Scientist: A tyrosine sits among serines and leucines on one face of our target, a four-helix bundle copper-binding protein from Xanthomonadales.

The target sequence is: MLRFLNPSPDTASARAVEACLRCYSTCMSAGLLPYRGVSEAWLDDEVRQLLIVTAELCKVTAKYLRTGNSQAGALCAVCADLCSECADACDARGGLTECARDCRLCTSRSRDVARM

The starting nanobody is: EVQLVESGGGVVQPGRSLRLSCAASGFTDDYDLFHWVRQAPGKGLEWIGNIMADGSAAYNPSLKSLVTISRDDSTNTLYLQMNSLRAEDTAIYYCARDGDDLHIGMLYDHLFAYWGKGTLVTVSS

In silico complex, binder last:
Amino acid sequence: MLRFLNPSPDTASARAVEACLRCYSTCMSAGLLPYRGVSEAWLDDEVRQLLIVTAELCKVTAKYLRTGNSQAGALCAVCADLCSECADACDARGGLTECARDCRLCTSRSRDVARM
Amino acid sequence: EVQLVESGGGVVQPGRSLRLSCAASGFTDDYDLFHWVRQAPGKGLEWIGNIMADGSAAYNPSLKSLVTISRDDSTNTLYLQMNSLRAEDTAIYYCARDGDDLHIGMLYDHLFAYWGKGTLVTVSS
């Protein structure tokens, strides 16, 4: 059975895990879309790289939160800053409304954890 | 050991539907984000979509109307439902997952650390 191993220890952590995983999926999906070269003008390399790096950090941040790693709060602070930068880049580029939305939610939820 | 095993491929007539399976075993982390990817003869990899632990799926927009990804947690199995198959859908289909660490390098060649061996789908009359 493929299930969550543990619930987060508190509500802020649970919300952050959920936001991070959603942001990871949304950003990774957007970053992979032009992979086969069908639309090379879809995203420039800077935005695509930022999407992928942001997705990777969100995945790791969710992992730290779910395992109760003592560094989860510090990682959430970094994750929030990167997600904020990614959301701004998505808005500036246009056409990435879901990425921007998920990144801003992830920013908010991660900061909630980092301030605790 | 971590294993991903695809099945359900074969020869199918154009216009038909086909469901592929991916049996996942040996995973101990709780991220459960799995991808379906395909590679047509002589082409690069094409991302089809993924699925989260909560059952939410995301899709390549060019394929979104043709495919559905689902999961059955009781059997640790992921599915790719494909409808209205065309000759251009002929490919090896893989299920894949990211690695557990942050050592993923360049985006296109190193995105996924865990891959199945693939299952061949041939769409031919």

Numbering is sequential along each chain. How should I read the variants?

Colleague: The structures, and whether binding rises or falls, are computed predictions that no measurement has checked. Each variant is compared with the working design, the best so far.

Scientist: The binder's Ala58, in CDR2, only grazes target Ser25 and Ser29. What does A58N do?

Colleague: It brings a large predicted gain and enters the working design. Asn58 hydrogen-bonds to both serines, whose hydroxyls probably suit an amide better than a methyl group.

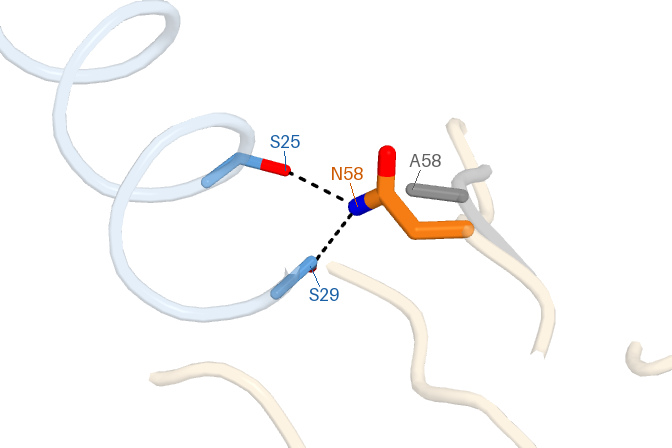
A58N beside target Ser25 and Ser29, with the old side chain gray, the new one orange and target residues blue. Here and below, any dashes link polar atoms that lie close in one sampled model; the description keeps to bonds found in a majority of the models.

Scientist: In CDR3, Leu102 rests against target Glu56 and Leu57. What about L102Y?

Colleague: That is expected to hurt, so leucine stays. Tyrosine keeps target Glu56 but trades Leu57 for Val53, suggesting that the ring fits leucine's spot less well.

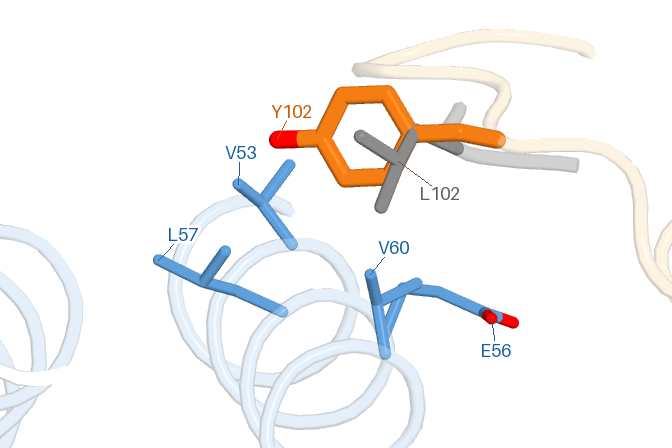
L102Y with target Val53, Glu56, Leu57 and Val60.

Scientist: CDR3's Asp98 hydrogen-bonds to target Tyr24 and forms a salt bridge with Lys59. And D98A?

Colleague: The predicted effect is neutral, and it is not kept. Alanine makes neither contact, but binder Asp32 picks up a hydrogen bond to target Tyr24, which may compensate.

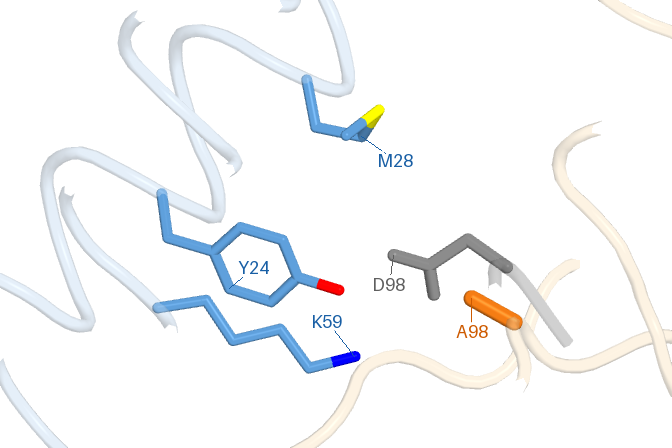
D98A with target Tyr24, Met28 and Lys59.

Scientist: Leu33 in CDR1 lies against target Tyr24, Ser25 and Met28, with a backbone hydrogen bond to Tyr24. How does L33V fare?

Colleague: The predicted loss is large, so Leu33 remains. The binder can no longer be placed reliably, leaving its contacts unknown. Valine may be too short to fill this patch.

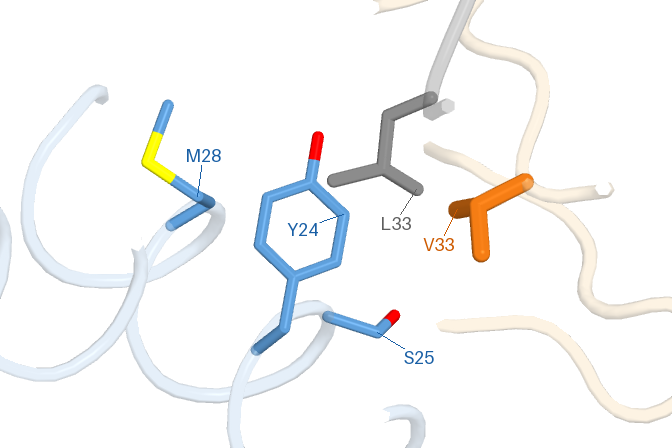
L33V with target Tyr24, Ser25 and Met28.

Scientist: CDR1's Asp32 forms a salt bridge with target Lys59, while CDR3's Asp101 skims Glu56. What comes of D32Y/D101G?

Colleague: A predicted gain, and both are carried forward. Tyr32 leans on target Lys59, while Gly101 lightly brushes Glu56 and Lys59. The ring may suit lysine's hydrocarbon stem, and removing an acid near Glu56 may ease repulsion, but this pair cannot separate the effects.

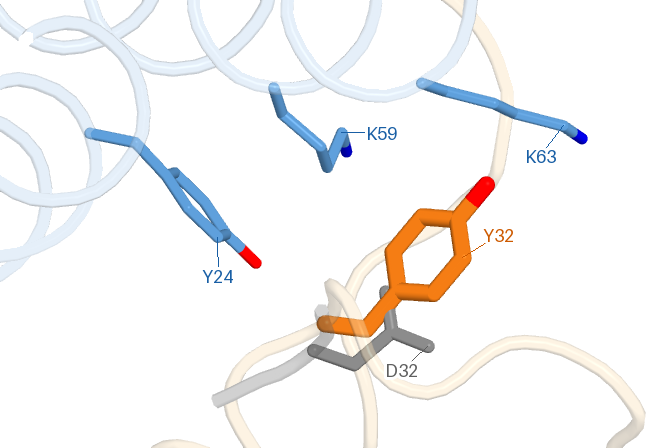
D32Y with target Tyr24, Lys59 and Lys63.

Scientist: Asn50 in CDR2 hydrogen-bonds to target Ser29, and binder Asp98 to target Tyr24. What about N50Q/D98M?

Colleague: The predicted effect is negative, so neither stays. Gln50 bonds to target Ser25, and Met98 meets target Met28 and Leu32, but binder Asn58 loses its bond to Ser29. Either longer side chain might disturb its neighbours.

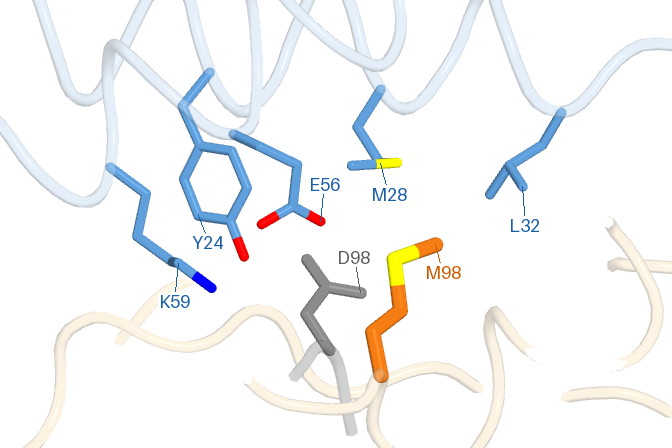
D98M with target Tyr24, Met28, Leu32, Glu56 and Lys59.

Scientist: CDR1's Tyr31 touches target Leu21, Lys63 and Arg66, and binder Asn58 bonds to the two serines. What happens with Y31R/N58D?

Colleague: It is expected to hurt badly and is dropped. The binder sits differently: Arg31 has no lasting contact, and Asp58 lies by target Leu21 and Lys59, pairing with Arg66. Arginine may be repelled by that basic patch, and aspartate lacks asparagine's hydrogen-bond donor; either could be responsible.

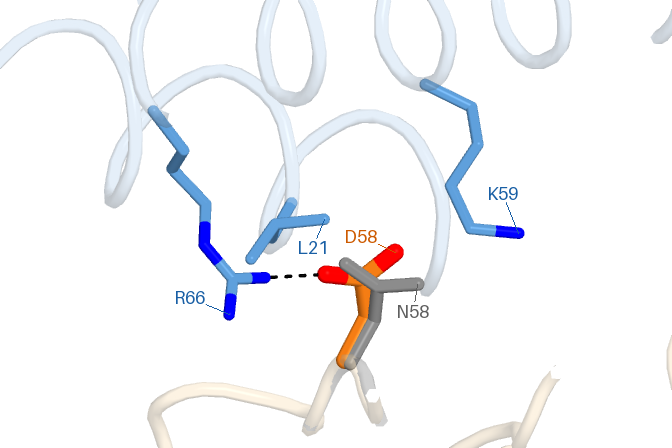
N58D with target Leu21, Lys59 and Arg66, the old binder overlaid on the new pose.

Scientist: Binder Asp98 still touches and hydrogen-bonds to target Tyr24. What does D98G do?

Colleague: It is expected to help, and joins the working design. Gly98 has no stable contact itself, but binder Gly101 gains a backbone hydrogen bond to target Lys59, and binder Met106 reaches target Asp45. Since alanine is neutral in an earlier background, glycine's backbone freedom may matter more than removing the charge.

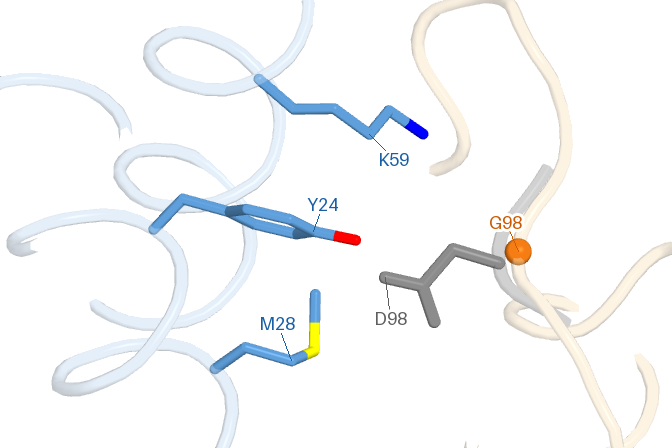
D98G with target Tyr24, Met28 and Lys59.

Scientist: Binder Tyr31 contacts target Leu21, Lys63 and Arg66, and CDR3's Met106 lies along target Asp45, Arg48 and Gln49. And Y31D/M106L?

Colleague: Predicted binding is about unchanged, so the working design stands. Asp31 loses target Lys63 but forms a salt bridge with Arg66, perhaps an even trade. Leu106 keeps methionine's partners.

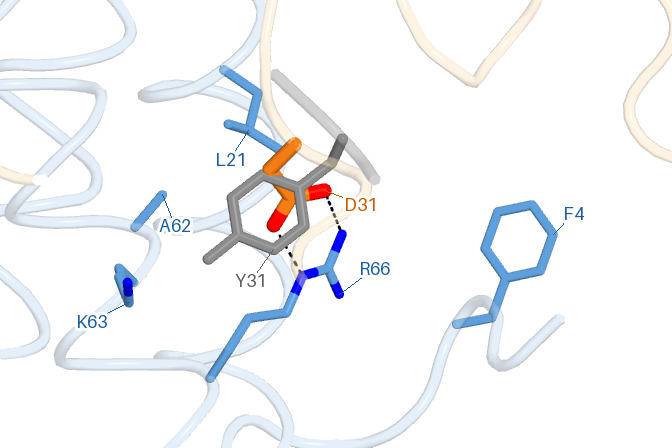
Y31D with target Phe4, Leu21, Ala62, Lys63 and Arg66.

Scientist: Binder Tyr32 rests on target Lys59, while Asp54 in CDR2 has no regular target partner. What about Y32H/D54S?

Colleague: A large predicted loss rules the pair out. The binder shifts, His32 only grazes target Tyr24 and Lys59, and Ser54 finds no partner. Lost ring packing might contribute, but so might the serine.

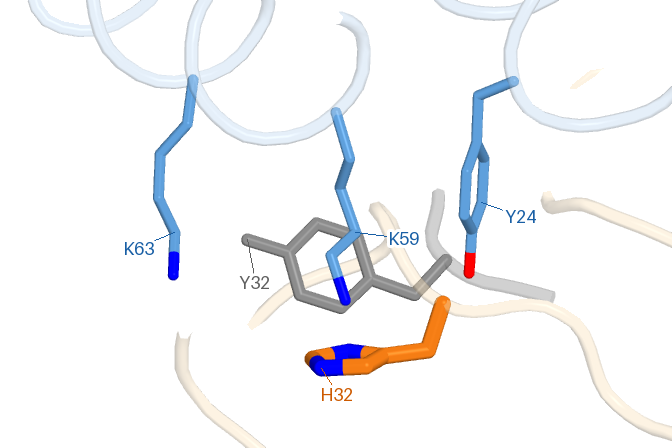
Y32H with target Tyr24, Lys59 and Lys63.

Scientist: N50T replaces the binder's Asn50, which hydrogen-bonds to target Ser29. How does it fare?

Colleague: Its predicted effect is strongly negative, so asparagine stays. Thr50 scarcely reaches target Ser29 and Leu32, the binder moves, and its Leu33 loses the backbone bond to target Tyr24. Threonine's hydroxyl probably lacks the amide's reach.

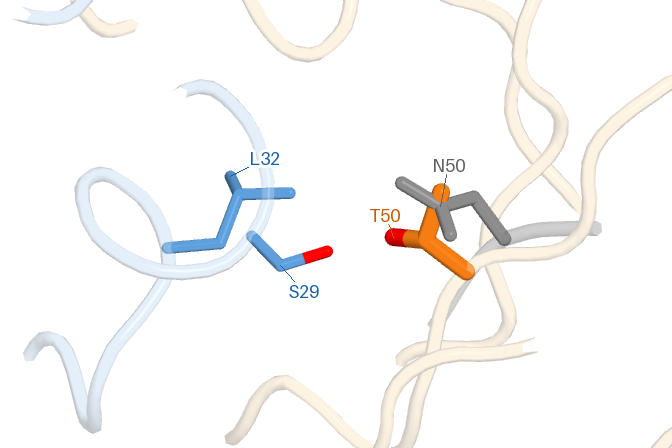
N50T with target Ser29 and Leu32.

Scientist: His103 in CDR3 makes a backbone hydrogen bond to target Glu56. What follows from H103K?

Colleague: A large predicted loss, and histidine is retained. Lys103 holds no contact, and binder Gly101 loses its bond to target Lys59. Histidine may support the loop shape that presents these backbone groups.

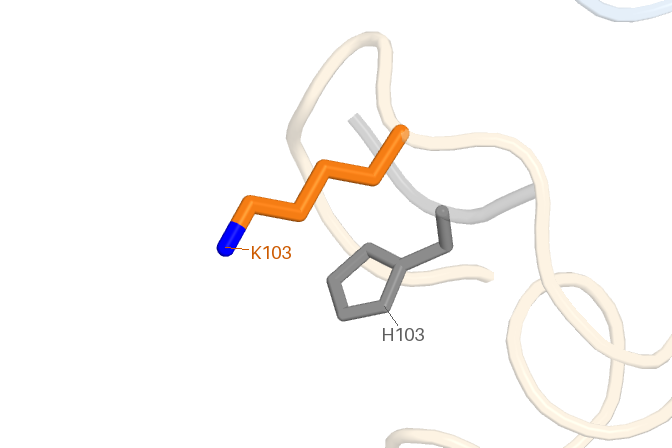
H103K with the old binder overlaid on the new pose and no target residue near enough to draw.

Scientist: Binder Asn50 bonds to target Ser29, and binder Leu102 touches target Glu56 and Leu57. What about N50H/L102H?

Colleague: Together they are expected to hurt greatly, and neither is kept. The binder shifts, with His50 bonding to target Ser25 and pressing on Met28 and Ser29, while His102 disengages. Binder Asn58 loses its Ser29 bond, as in the glutamine variant. Crowding at 50 and lost packing at 102 are both plausible causes.

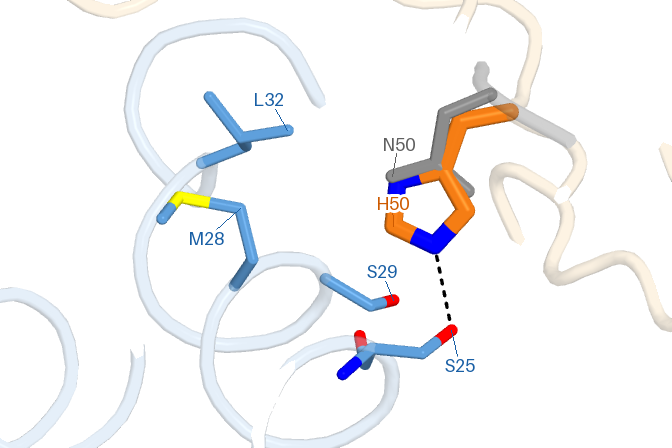
N50H with target Ser25, Met28, Ser29 and Leu32.

Scientist: Binder Gly101 has a backbone hydrogen bond to target Lys59. What if G101D restores the aspartate?

Colleague: The predicted effect is sharply negative, so glycine remains. Asp101 merely skims target Glu56 and Lys59, and binder Leu102 and His103 also lose contacts. The loop probably needs flexibility here, or no acid near Glu56.

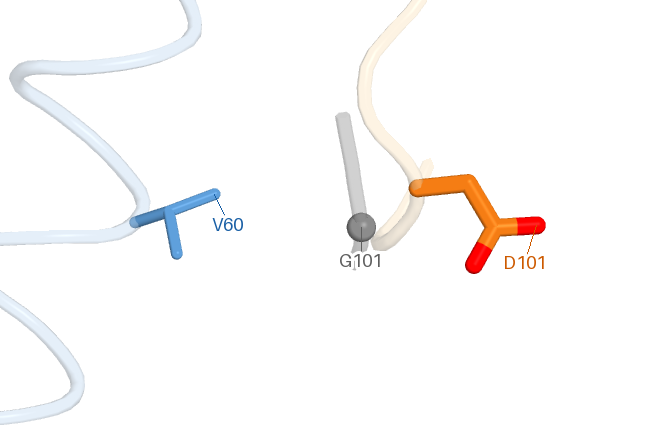
G101D with target Val60.

Scientist: Binder Met106 lies along target Asp45, Arg48 and Gln49. What does M106Y do?

Colleague: Essentially no change is predicted, and methionine stays. Tyr106 keeps the same partners, adding a hydrogen bond to Gln49 and a backbone one to Arg48. This polar patch seems to accept various sizeable side chains.

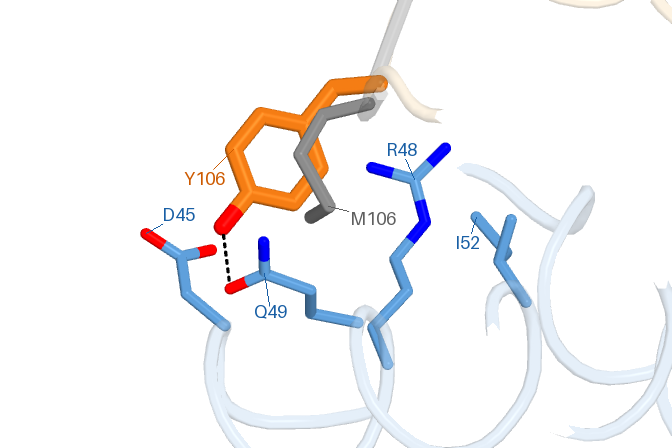
M106Y with target Asp45, Arg48, Gln49 and Ile52.

Scientist: Binder Asp54 makes no persistent target contact. What about D54S alone?

Colleague: It gives a large predicted loss and is set aside. Ser54 has no partner either, and although binder Leu102 loses target Leu57, the contacts don't explain so large an effect. The earlier Y32H/D54S result therefore cannot be pinned on histidine.

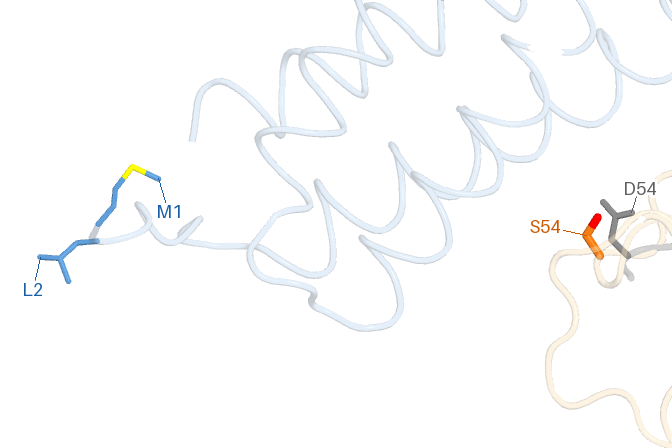
D54S with target Met1 and Leu2.

Scientist: Which design is best overall?

Colleague: The one carrying D32Y/A58N/D98G/D101G, with a large predicted gain over the start and a confidently modelled interface.

Its sequence is: EVQLVESGGGVVQPGRSLRLSCAASGFTDDYYLFHWVRQAPGKGLEWIGNIMADGSANYNPSLKSLVTISRDDSTNTLYLQMNSLRAEDTAIYYCARGGDGLHIGMLYDHLFAYWGKGTLVTVSS

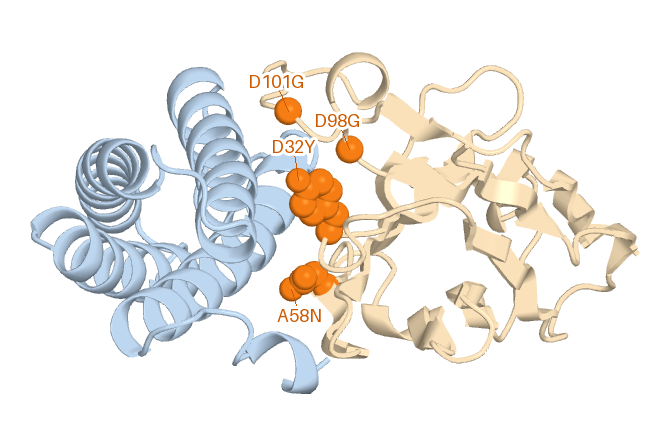
The whole final complex, with the target pale blue, the binder pale orange and side chains that differ from the start as orange spheres.

Scientist: What does this target want from a binder?

Colleague: The predictions favor leucine at binder position 33 against target Tyr24 and Met28, and asparagines at 50 and 58 facing the serines. Tyrosine at 32 rests on target Lys59, though its contribution is never isolated. In CDR3 they favor glycines at 98 and 101, leucine at 102 and histidine at 103, with the loop making backbone bonds to target Glu56 and Lys59. Binder Trp47, Tyr108 and Phe112 cover target Leu32, but are never varied.

Positions 31 and 106 tolerate some change. The predictions argue against shortening Leu33, resizing Asn50, putting rings at 102, an acid at 101 or lysine at 103, and combining Arg31 with Asp58. They also favor keeping Asp54, a reminder that a residue without a lasting contact can still matter.